# Reading the interface of a helical minibinder against an AlkB homologue 8 domain protein

The starting design was a 70-residue, three-helix minibinder that laid its first two helices against a mostly helical surface of its target, an alkylated DNA repair protein AlkB homologue 8 N-terminal domain-containing protein from Otophysi. All structures and binding effects here were computed, not measured.

Target sequence: MEIIKSIRFLGVHLVENLTWSLNTSSISKKAQQHLYFLRRLRKAHLPPPILTMFYRRTIESILSSCVTAWFGDCTVLDRRTLQRIVRTAEKIIGVSFPSITDIYATHCIRKANSIVDDPTHPSHTLFTLLPSGKRYRSIRALTNRLCNSFSPQAIRLLNTQN

Starting binder: SPLTEEQRARRKRLINEALDVLTEMAENGLSKEDEDELEILIKAFAKVANYATEDEFDELEKVIDEMRAQ

Here is the predicted structure of the unmutated complex.
């Protein structure tokens, strides 16, 4: 019975998450719920190191989760909305945090390096070094959506790390 | 008297456990019943974060244990 109750509880949250989890509106709503908790902790006078730990475990974790998957569907307006959440947390805590774009770049590079290091990965061959051994061959994309997908973006980011 | 290594480790553990509970509450959404429990946990956590005595850590541990038993 406990397992059935846990499945039903998770099922309700999974349905809501599936409805919202693959778009920026859902990410924003979840992050705003955590901002409410962050404000409650600040109002209770918890010190900045504790507020920072909470922010990283909740809001930053949400923004980082699957960021390489959802960022490609993100509009400029969506990016501004999510970045406003980060700025609000910075104001509450008084500490600077990585921007949405910084989080995306970091995770893209990390994922790309993992693919480059794994010859069995389905996308491994997309990361082809040019003869110099210093730059990767660019991927031509026919649409803005494909151009902003993970592999083309990851190659551009790797090539700008010089 | 200075804290023993065991006391210091216990305090670090309890702080992290309180953060874990807060994180889980935030991920699961906020119900009416959760608001009362949240207030209790925040008050206990704020005491140890600002005025750390063994009695306050004992109180925080008790709150965490009760919330996790549900």
């Amino acid at each position: 019975m406990e397992i059935i109750k846990s499945i039903r509880f998770l099922g309700v949250h999974l349905v809501e998450n599936l409805t919202w989890s693959l778009n920026t509106s859902s990410i924003s709503k979840k992050a705003q719920q955590h901002l409410y908790f962050l404000r409650r902790l600040r109002k209770a006078h918890l010190p900045p190191p504790i507020l920072t730990m909470f922010y990283r475990r909740t809001i930053e974790s949400i923004l980082s989760s699957c960021v390489t998957a959802w960022f490609g569907d993100c509009t400029v307006l969506d990016r501004r909305t999510l970045q406003r959440i980060v700025r609000t947390a910075e104001k509450i805590i008084g500490v600077s945090f990585p921007s949405i774009t910084d989080i995306y770049a970091t995770h893209c590079i990390r994922k790309a390096n993992s693919i480059v290091d794994d010859p069995t990965h389905p996308s491994h061959t997309l990361f082809t070094l040019l003869p110099s051994g210093k730059r990767y061959r660019s991927i031509r994309a026919l649409t803005n959506r494909l151009c902003n997908s993970f592999s083309p973006q990851a190659i551009r980011l790797l090539n700008t790390q010089n | 008297s200075p804290l023993t290594e065991e006391q210091r480790a216990r305090r670090k553990r309890l702080i992290n456990e309180a953060l874990d509970v807060l994180t889980e509450m935030a991920e699961n959404g906020l119900s009416k019943e959760d608001e009362d429990e949240l207030e209790i946990l925040i008050k206990a956590f704020a005491k140890v974060a600002n005025y750390a005595t063994e009695d306050e850590f004992d109180e925080l541990e008790k709150v965490i244990d009760e919330m996790r038993a549900q």

On binder helix 1, L19, L22, M25 and A26 covered a patch formed by target H34, F37, L41, M53 and F54, while N16 and D20 made polar contacts with target R57. Binder L30, in the following loop, rested against target Y36 and F37. Helix 2 ran from target F37 and R40 toward the loop holding H45, L46 and P47.

## The end of helix 1 and the patch around target F37

Round 1 made the binder mutation E27D, and predicted affinity increased sharply. The glutamate, on helix 1, had only grazed target H34, whereas the aspartate hydrogen-bonded to it. Binder A49 also picked up target L46. Aspartate holds the same charge on a shorter side chain, which may have suited the spacing, though a new contact alone does not establish a cause. This became the running best.

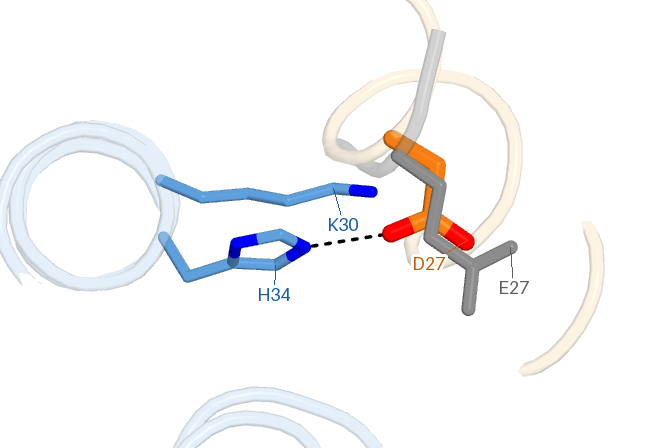
E27D beside target K30 and H34, with the old side chain in gray, the new one in orange and target residues in blue. The close-ups each come from a single predicted structure, whose polar contacts are dashed; the discussion ignores those that don't recur across predictions.

Round 2 tried L22G, which made predicted binding far weaker. The leucine had reached from helix 1 to target F37, L41 and F54, and without it the binder could not be placed reliably. Glycine offers no side chain to these hydrophobic residues and is a poor helix former, so both packing and helix stability may have suffered.

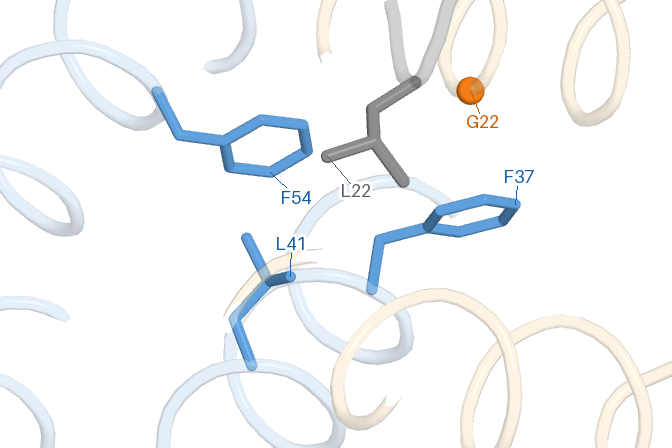
L22G overlaid on the earlier design's pose, with target F37, L41 and F54.

With N28E in round 3, predicted affinity was essentially unchanged. Neither residue at this helix 1 position made lasting contact with the target, so the added charge probably faced solvent. Binder A49 lost its contact with target L46 at no evident cost. The mutation was not kept.

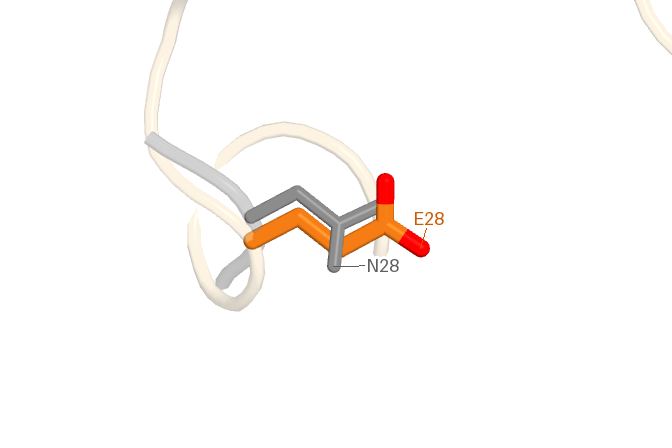
N28E, with no target residue near enough to be drawn.

## Where both helices meet target F37 and R40

Round 4 combined L22R, E39N and A49E, and predicted affinity fell steeply. Previously, binder L22 had sat among target F37, L41 and F54, E39 had brushed R40, and A49 had rested on L46 and P47. The variant had no dependable binding geometry. Putting charges at two hydrophobic contacts was a plausible cause, but the three mutations could not be separated.

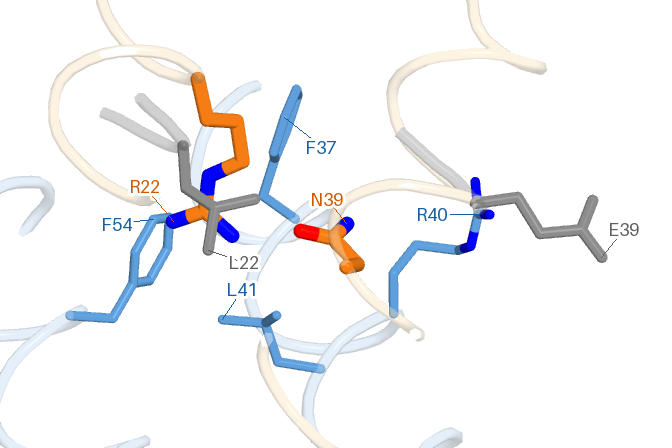
L22R and E39N overlaid on the earlier design's pose, with target F37, R40, L41 and F54.

L38K, in round 5, left predicted binding much weaker. This helix 2 leucine had leaned on target F37, and the lysine variant gave no trustworthy pose. A positive charge beside an aromatic surface and close to target R40 could have been both costly to bury and repelled.

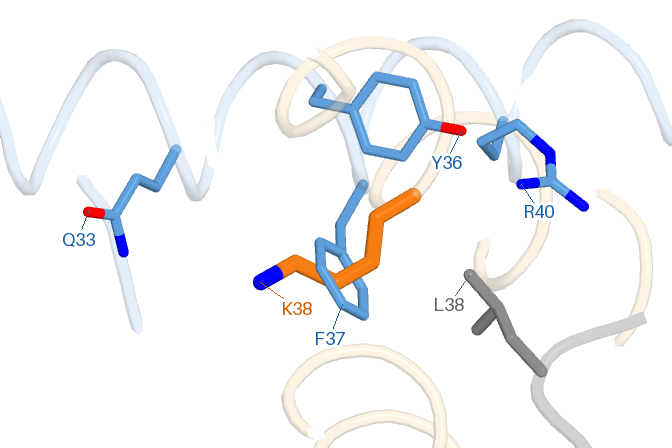
L38K overlaid on the earlier design's pose, with target Q33, Y36, F37 and R40.

Round 6 brought K12E, E39D and K62R together, and predicted binding was stronger. Binder positions 12 and 62, on helices 1 and 3, had no persistent target contact before or after. On helix 2, the glancing contact between E39 and target R40 became a salt bridge from D39. That was the visible change, although the other mutations could have helped through overall charge or helix stability. All three joined E27D in the running best.

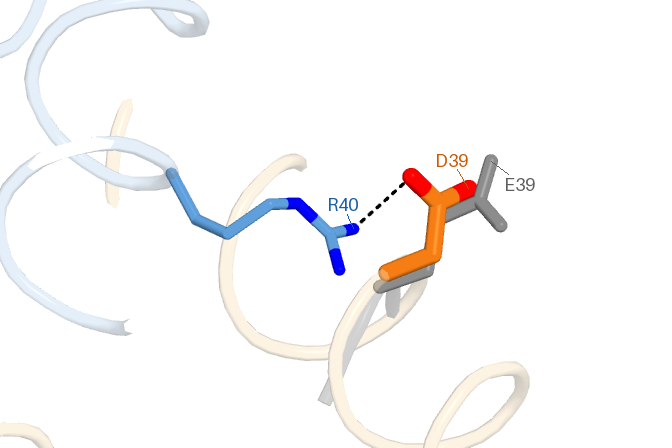
E39D next to target R40.

## Helix 1 along target F54 and R57

In round 7, N16L, T23S and I42V left predicted affinity about level. Binder N16 had hydrogen-bonded to target R57, while leucine only skimmed M53 and R57. T23 had rested on target T58, and serine made only faint contacts with H34, F54 and T58. On helix 2, valine kept the isoleucine's contact with target L41 but not with R40. Binder L19 also lost touch with R57. These contacts appeared dispensable, at least in this combination, and the running best stayed as it was.

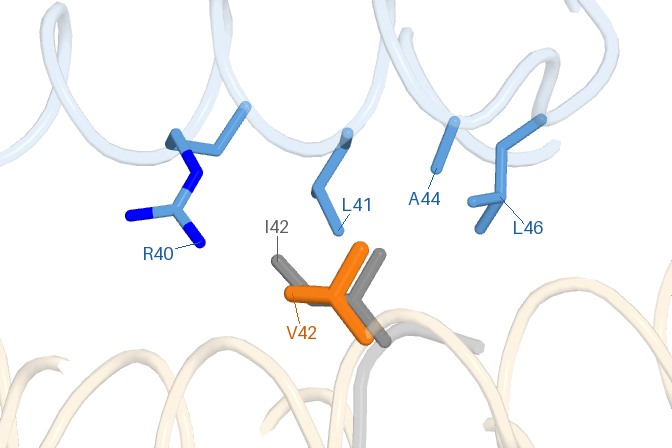
I42V with target R40, L41, A44 and L46.

Round 8 tested L22G on the updated running best, and predicted affinity again dropped heavily. This time a pose was available. Leucine had engaged target F37 and L41, but glycine hardly reached F37. Binder M25 and A26 lost F37 too, and L38 lost R40, while I42 moved onto F37. The leucine seemed to support the fit of its neighbours as well as its own contacts.

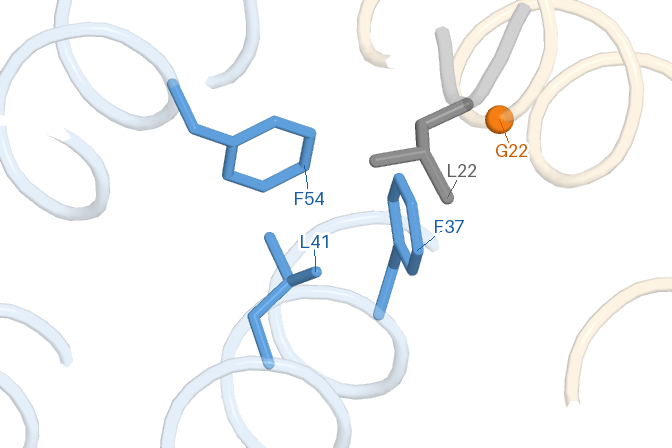
L22G with target F37, L41 and F54.

Round 9 introduced L19Y, and predicted binding became far weaker. Tyrosine retained the leucine's contacts with target M53, F54 and R57, and added both contact with I50 and a hydrogen bond to its backbone. Meanwhile, binder N50 lost its hydrogen bond to the backbone of target H45. The larger ring may have shifted how the binder sat, but the contacts did not fully explain so large a loss.

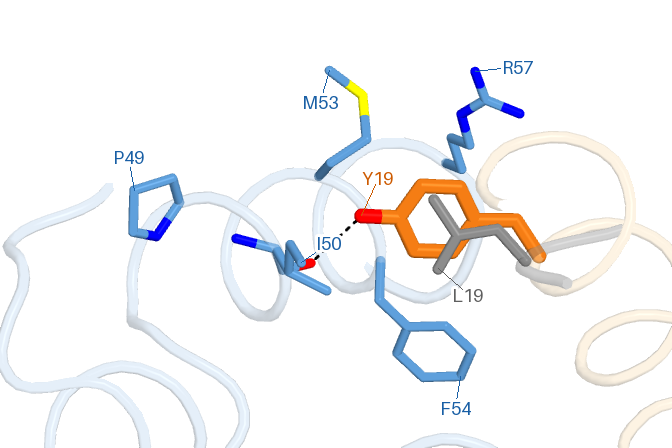
L19Y among target P49, I50, M53, F54 and R57.

For round 10, L22G came with A52P and M67I, and predicted affinity decreased. Binder positions 52, in a loop, and 67, on helix 3, stayed clear of the target. Glycine again gave up target L41 and nearly all contact with F37. Binder M25 lost F37, L19 lost R57, T23 traded T58 for H34, and I42 gained F37. The decline was consistent with L22G alone, though the contacts did not show why it was milder.

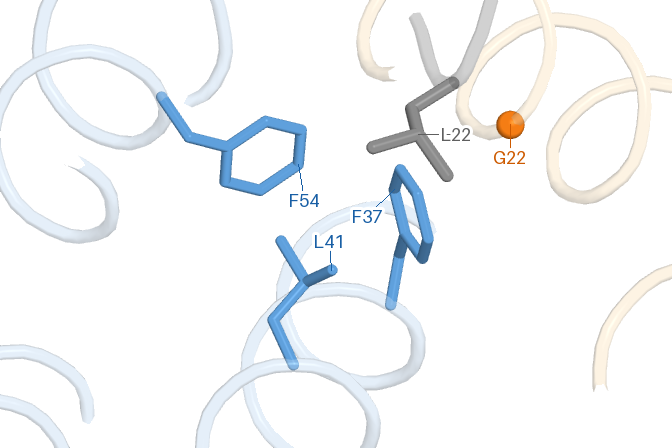
L22G, from the triple mutant, with target F37, L41 and F54.

Round 11 enlarged a helix 1 residue with A26Y, giving weaker predicted binding. Tyrosine contacted target H34 and F37 just as alanine had, while binder D27 lost its hydrogen bond to H34. The helix probably approached too closely here to accommodate a bulky ring.

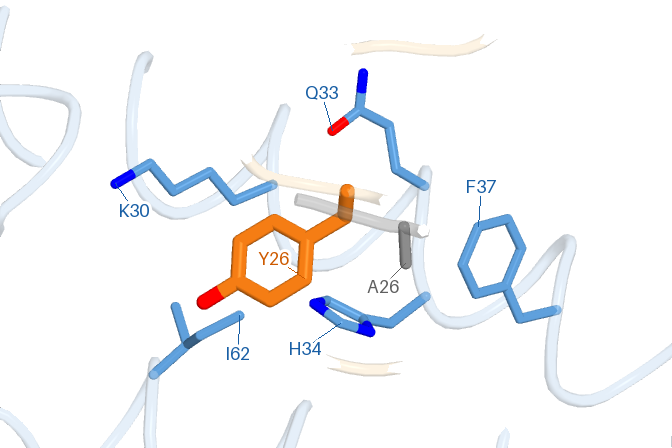
A26Y with target K30, Q33, H34, F37 and I62.

Round 12 grouped L19I, L22N and A46V, and the decrease in predicted affinity was large. The original residues had met target M53, F54 and R57 (from L19), F37 and L41 (from L22), and L46 (from A46). No convincing pose emerged for the variant. A polar amide at position 22 was a likely problem, but isoleucine and valine branch near the backbone and could also have disturbed the helices.

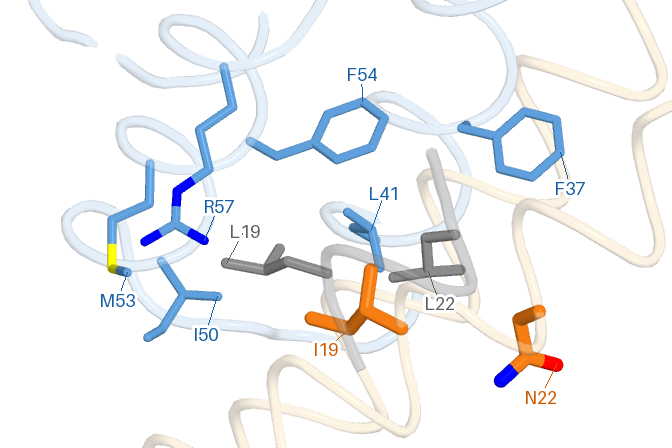
L22N and L19I overlaid on the earlier design's pose, with target F37, L41, I50, M53, F54 and R57.

## The connecting loop and helix 2

L30P, in round 13, made little difference to predicted binding. Proline kept the leucine's contacts with target Y36 and F37 and added Q33, although binder L22 slipped away from F37. A loop accommodates proline more readily than the middle of a helix, and its ring still supplied a nonpolar surface. The running best retained leucine.

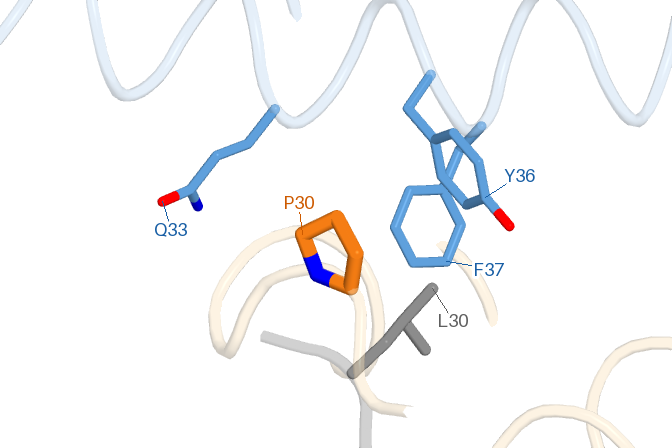
L30P with target Q33, Y36 and F37.

In round 14, R10M, L38A and F45L together lowered predicted affinity. Binder position 10 lay off the interface throughout. Alanine at 38 kept target F37 but lost R40. F45 had spanned target L41, L46 and I50, whereas leucine reached only L46. Binder E35 exchanged its hydrogen bond to Y36 and salt bridge to R40 for a backbone hydrogen bond to R40, and L19 lost R57. Thinner hydrophobic coverage from helix 2 was a reasonable explanation, though no mutation was isolated.

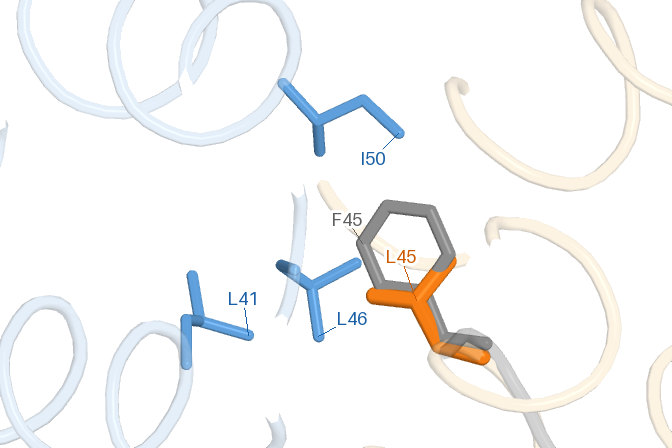
F45L with target L41, L46 and I50.

Round 15 paired L38A with T23G and E59R, and predicted affinity held roughly steady. Glycine at 23 replaced the threonine's contact with target T58 with a backbone hydrogen bond to H34. Alanine at 38 again kept only F37, binder E35 gained a backbone hydrogen bond to R40, and position 59 on helix 3 remained out of contact. The variant was not adopted. It suggested that the trouble with L38K had been more than lost leucine bulk, and made F45L the likelier culprit in round 14, unless the accompanying mutations had compensated here.

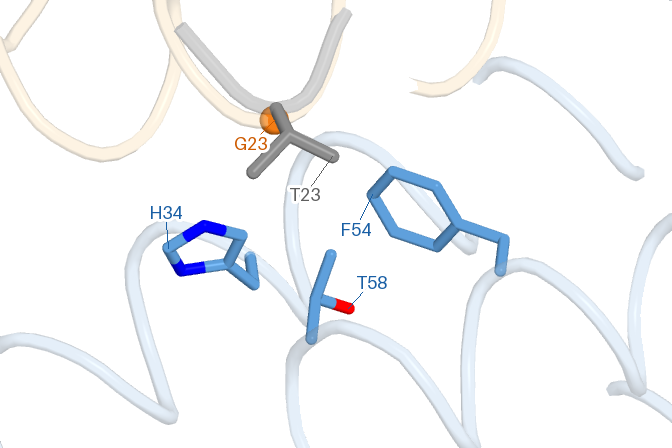
T23G with target H34, F54 and T58.

## Helix 1 against target H34, F37 and L41

Round 16 tried D27S, with no appreciable change in predicted binding. The aspartate's hydrogen bond to target H34 gave way to a slight touch from serine, suggesting that the bond contributed little. D27 stayed.

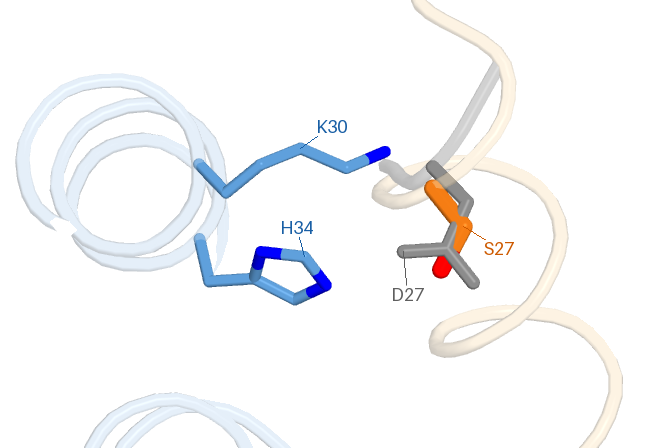
D27S near target K30 and H34.

Predicted affinity was also about the same with D27L in round 17. Leucine could not hydrogen-bond through its side chain and only brushed target H34, while binder L22 lost contact with F37. Extra hydrophobic surface at this edge brought no evident benefit and was not kept.

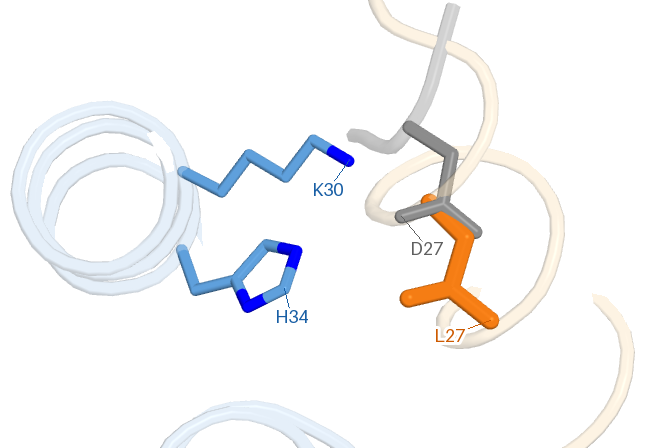
D27L near target K30 and H34.

Round 18 made L22A, and predicted binding was weaker. Alanine touched target F54 in place of the leucine's F37 and L41. Elsewhere, binder E35 settled against Y36 and A49 lost L46. Since alanine favors helices, this suggested that glycine's flexibility had not been the whole problem and that the leucine's bulk mattered.

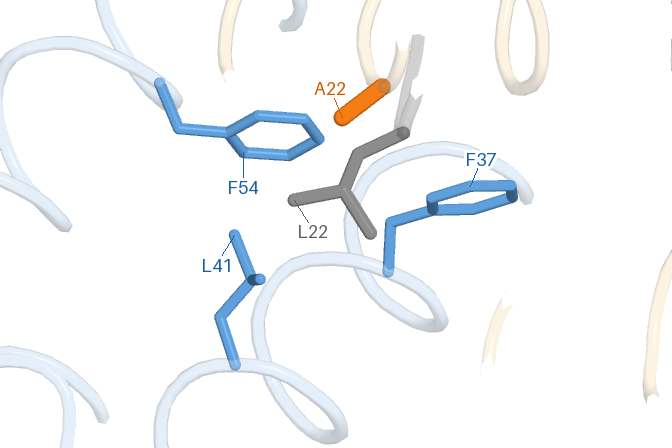
L22A with target F37, L41 and F54.

Round 19 reversed a charge with D27K, and predicted affinity hardly moved. Lysine made only marginal contact with target H34, without the hydrogen bond, and was not carried forward. With serine, leucine and lysine all tolerated, that bond was a poor explanation for the large gain in round 1. Removing the glutamate may have mattered more, but the contacts did not show why.

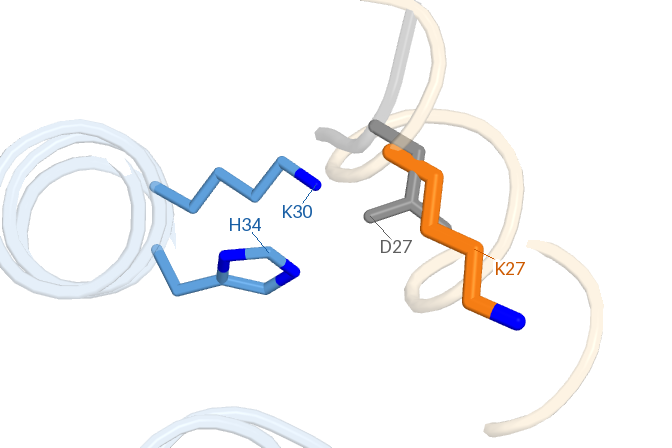
D27K near target K30 and H34.

## What this target wants from a binder

The best design overall was the one from round 6, carrying K12E, E27D, E39D and K62R. Its predicted binding was far stronger than that of the starting design, and its interface was modelled with confidence.

Final binder: SPLTEEQRARRERLINEALDVLTEMADNGLSKEDEDELDILIKAFAKVANYATEDEFDELERVIDEMRAQ

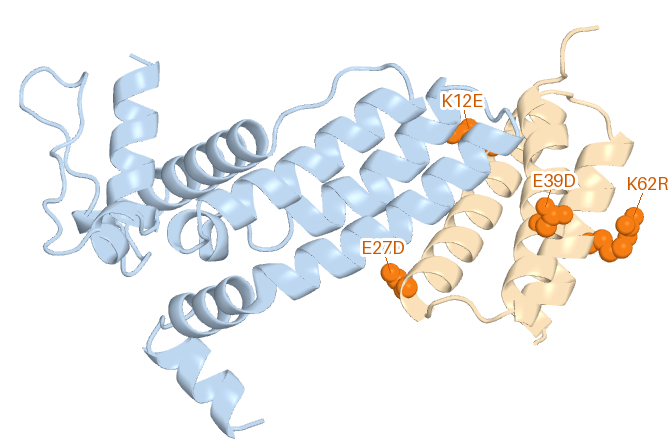
The final complex, with the target in pale blue, the binder in pale orange and side chains that differ from the start as orange spheres.

The predictions favored a well-fitted hydrophobic centre. Binder position 22 did best with leucine against target F37 and L41, and position 19 preferred leucine to tyrosine against M53 and F54. Position 26 favored a small residue facing H34 and F37, and position 38 a nonpolar one beside F37. Phenylalanine at 45, spanning target L41, L46 and I50, looked worth keeping, though it was only changed in combination.

At the rim, the favored design met target R40 with acidic residues at binder positions 35 and 39, although neither was tested alone. Position 27 accepted varied side chains, with aspartate clearly ahead of the original glutamate. Positions 28 and 30 also tolerated change, as did 16, 23 and 42 in combinations.

The predictions argued against shrinking binder L22, placing lysine at 38, or fitting tyrosine into 19 or 26. Across this surface, they favored matching side-chain size at the centre over simply adding contacts.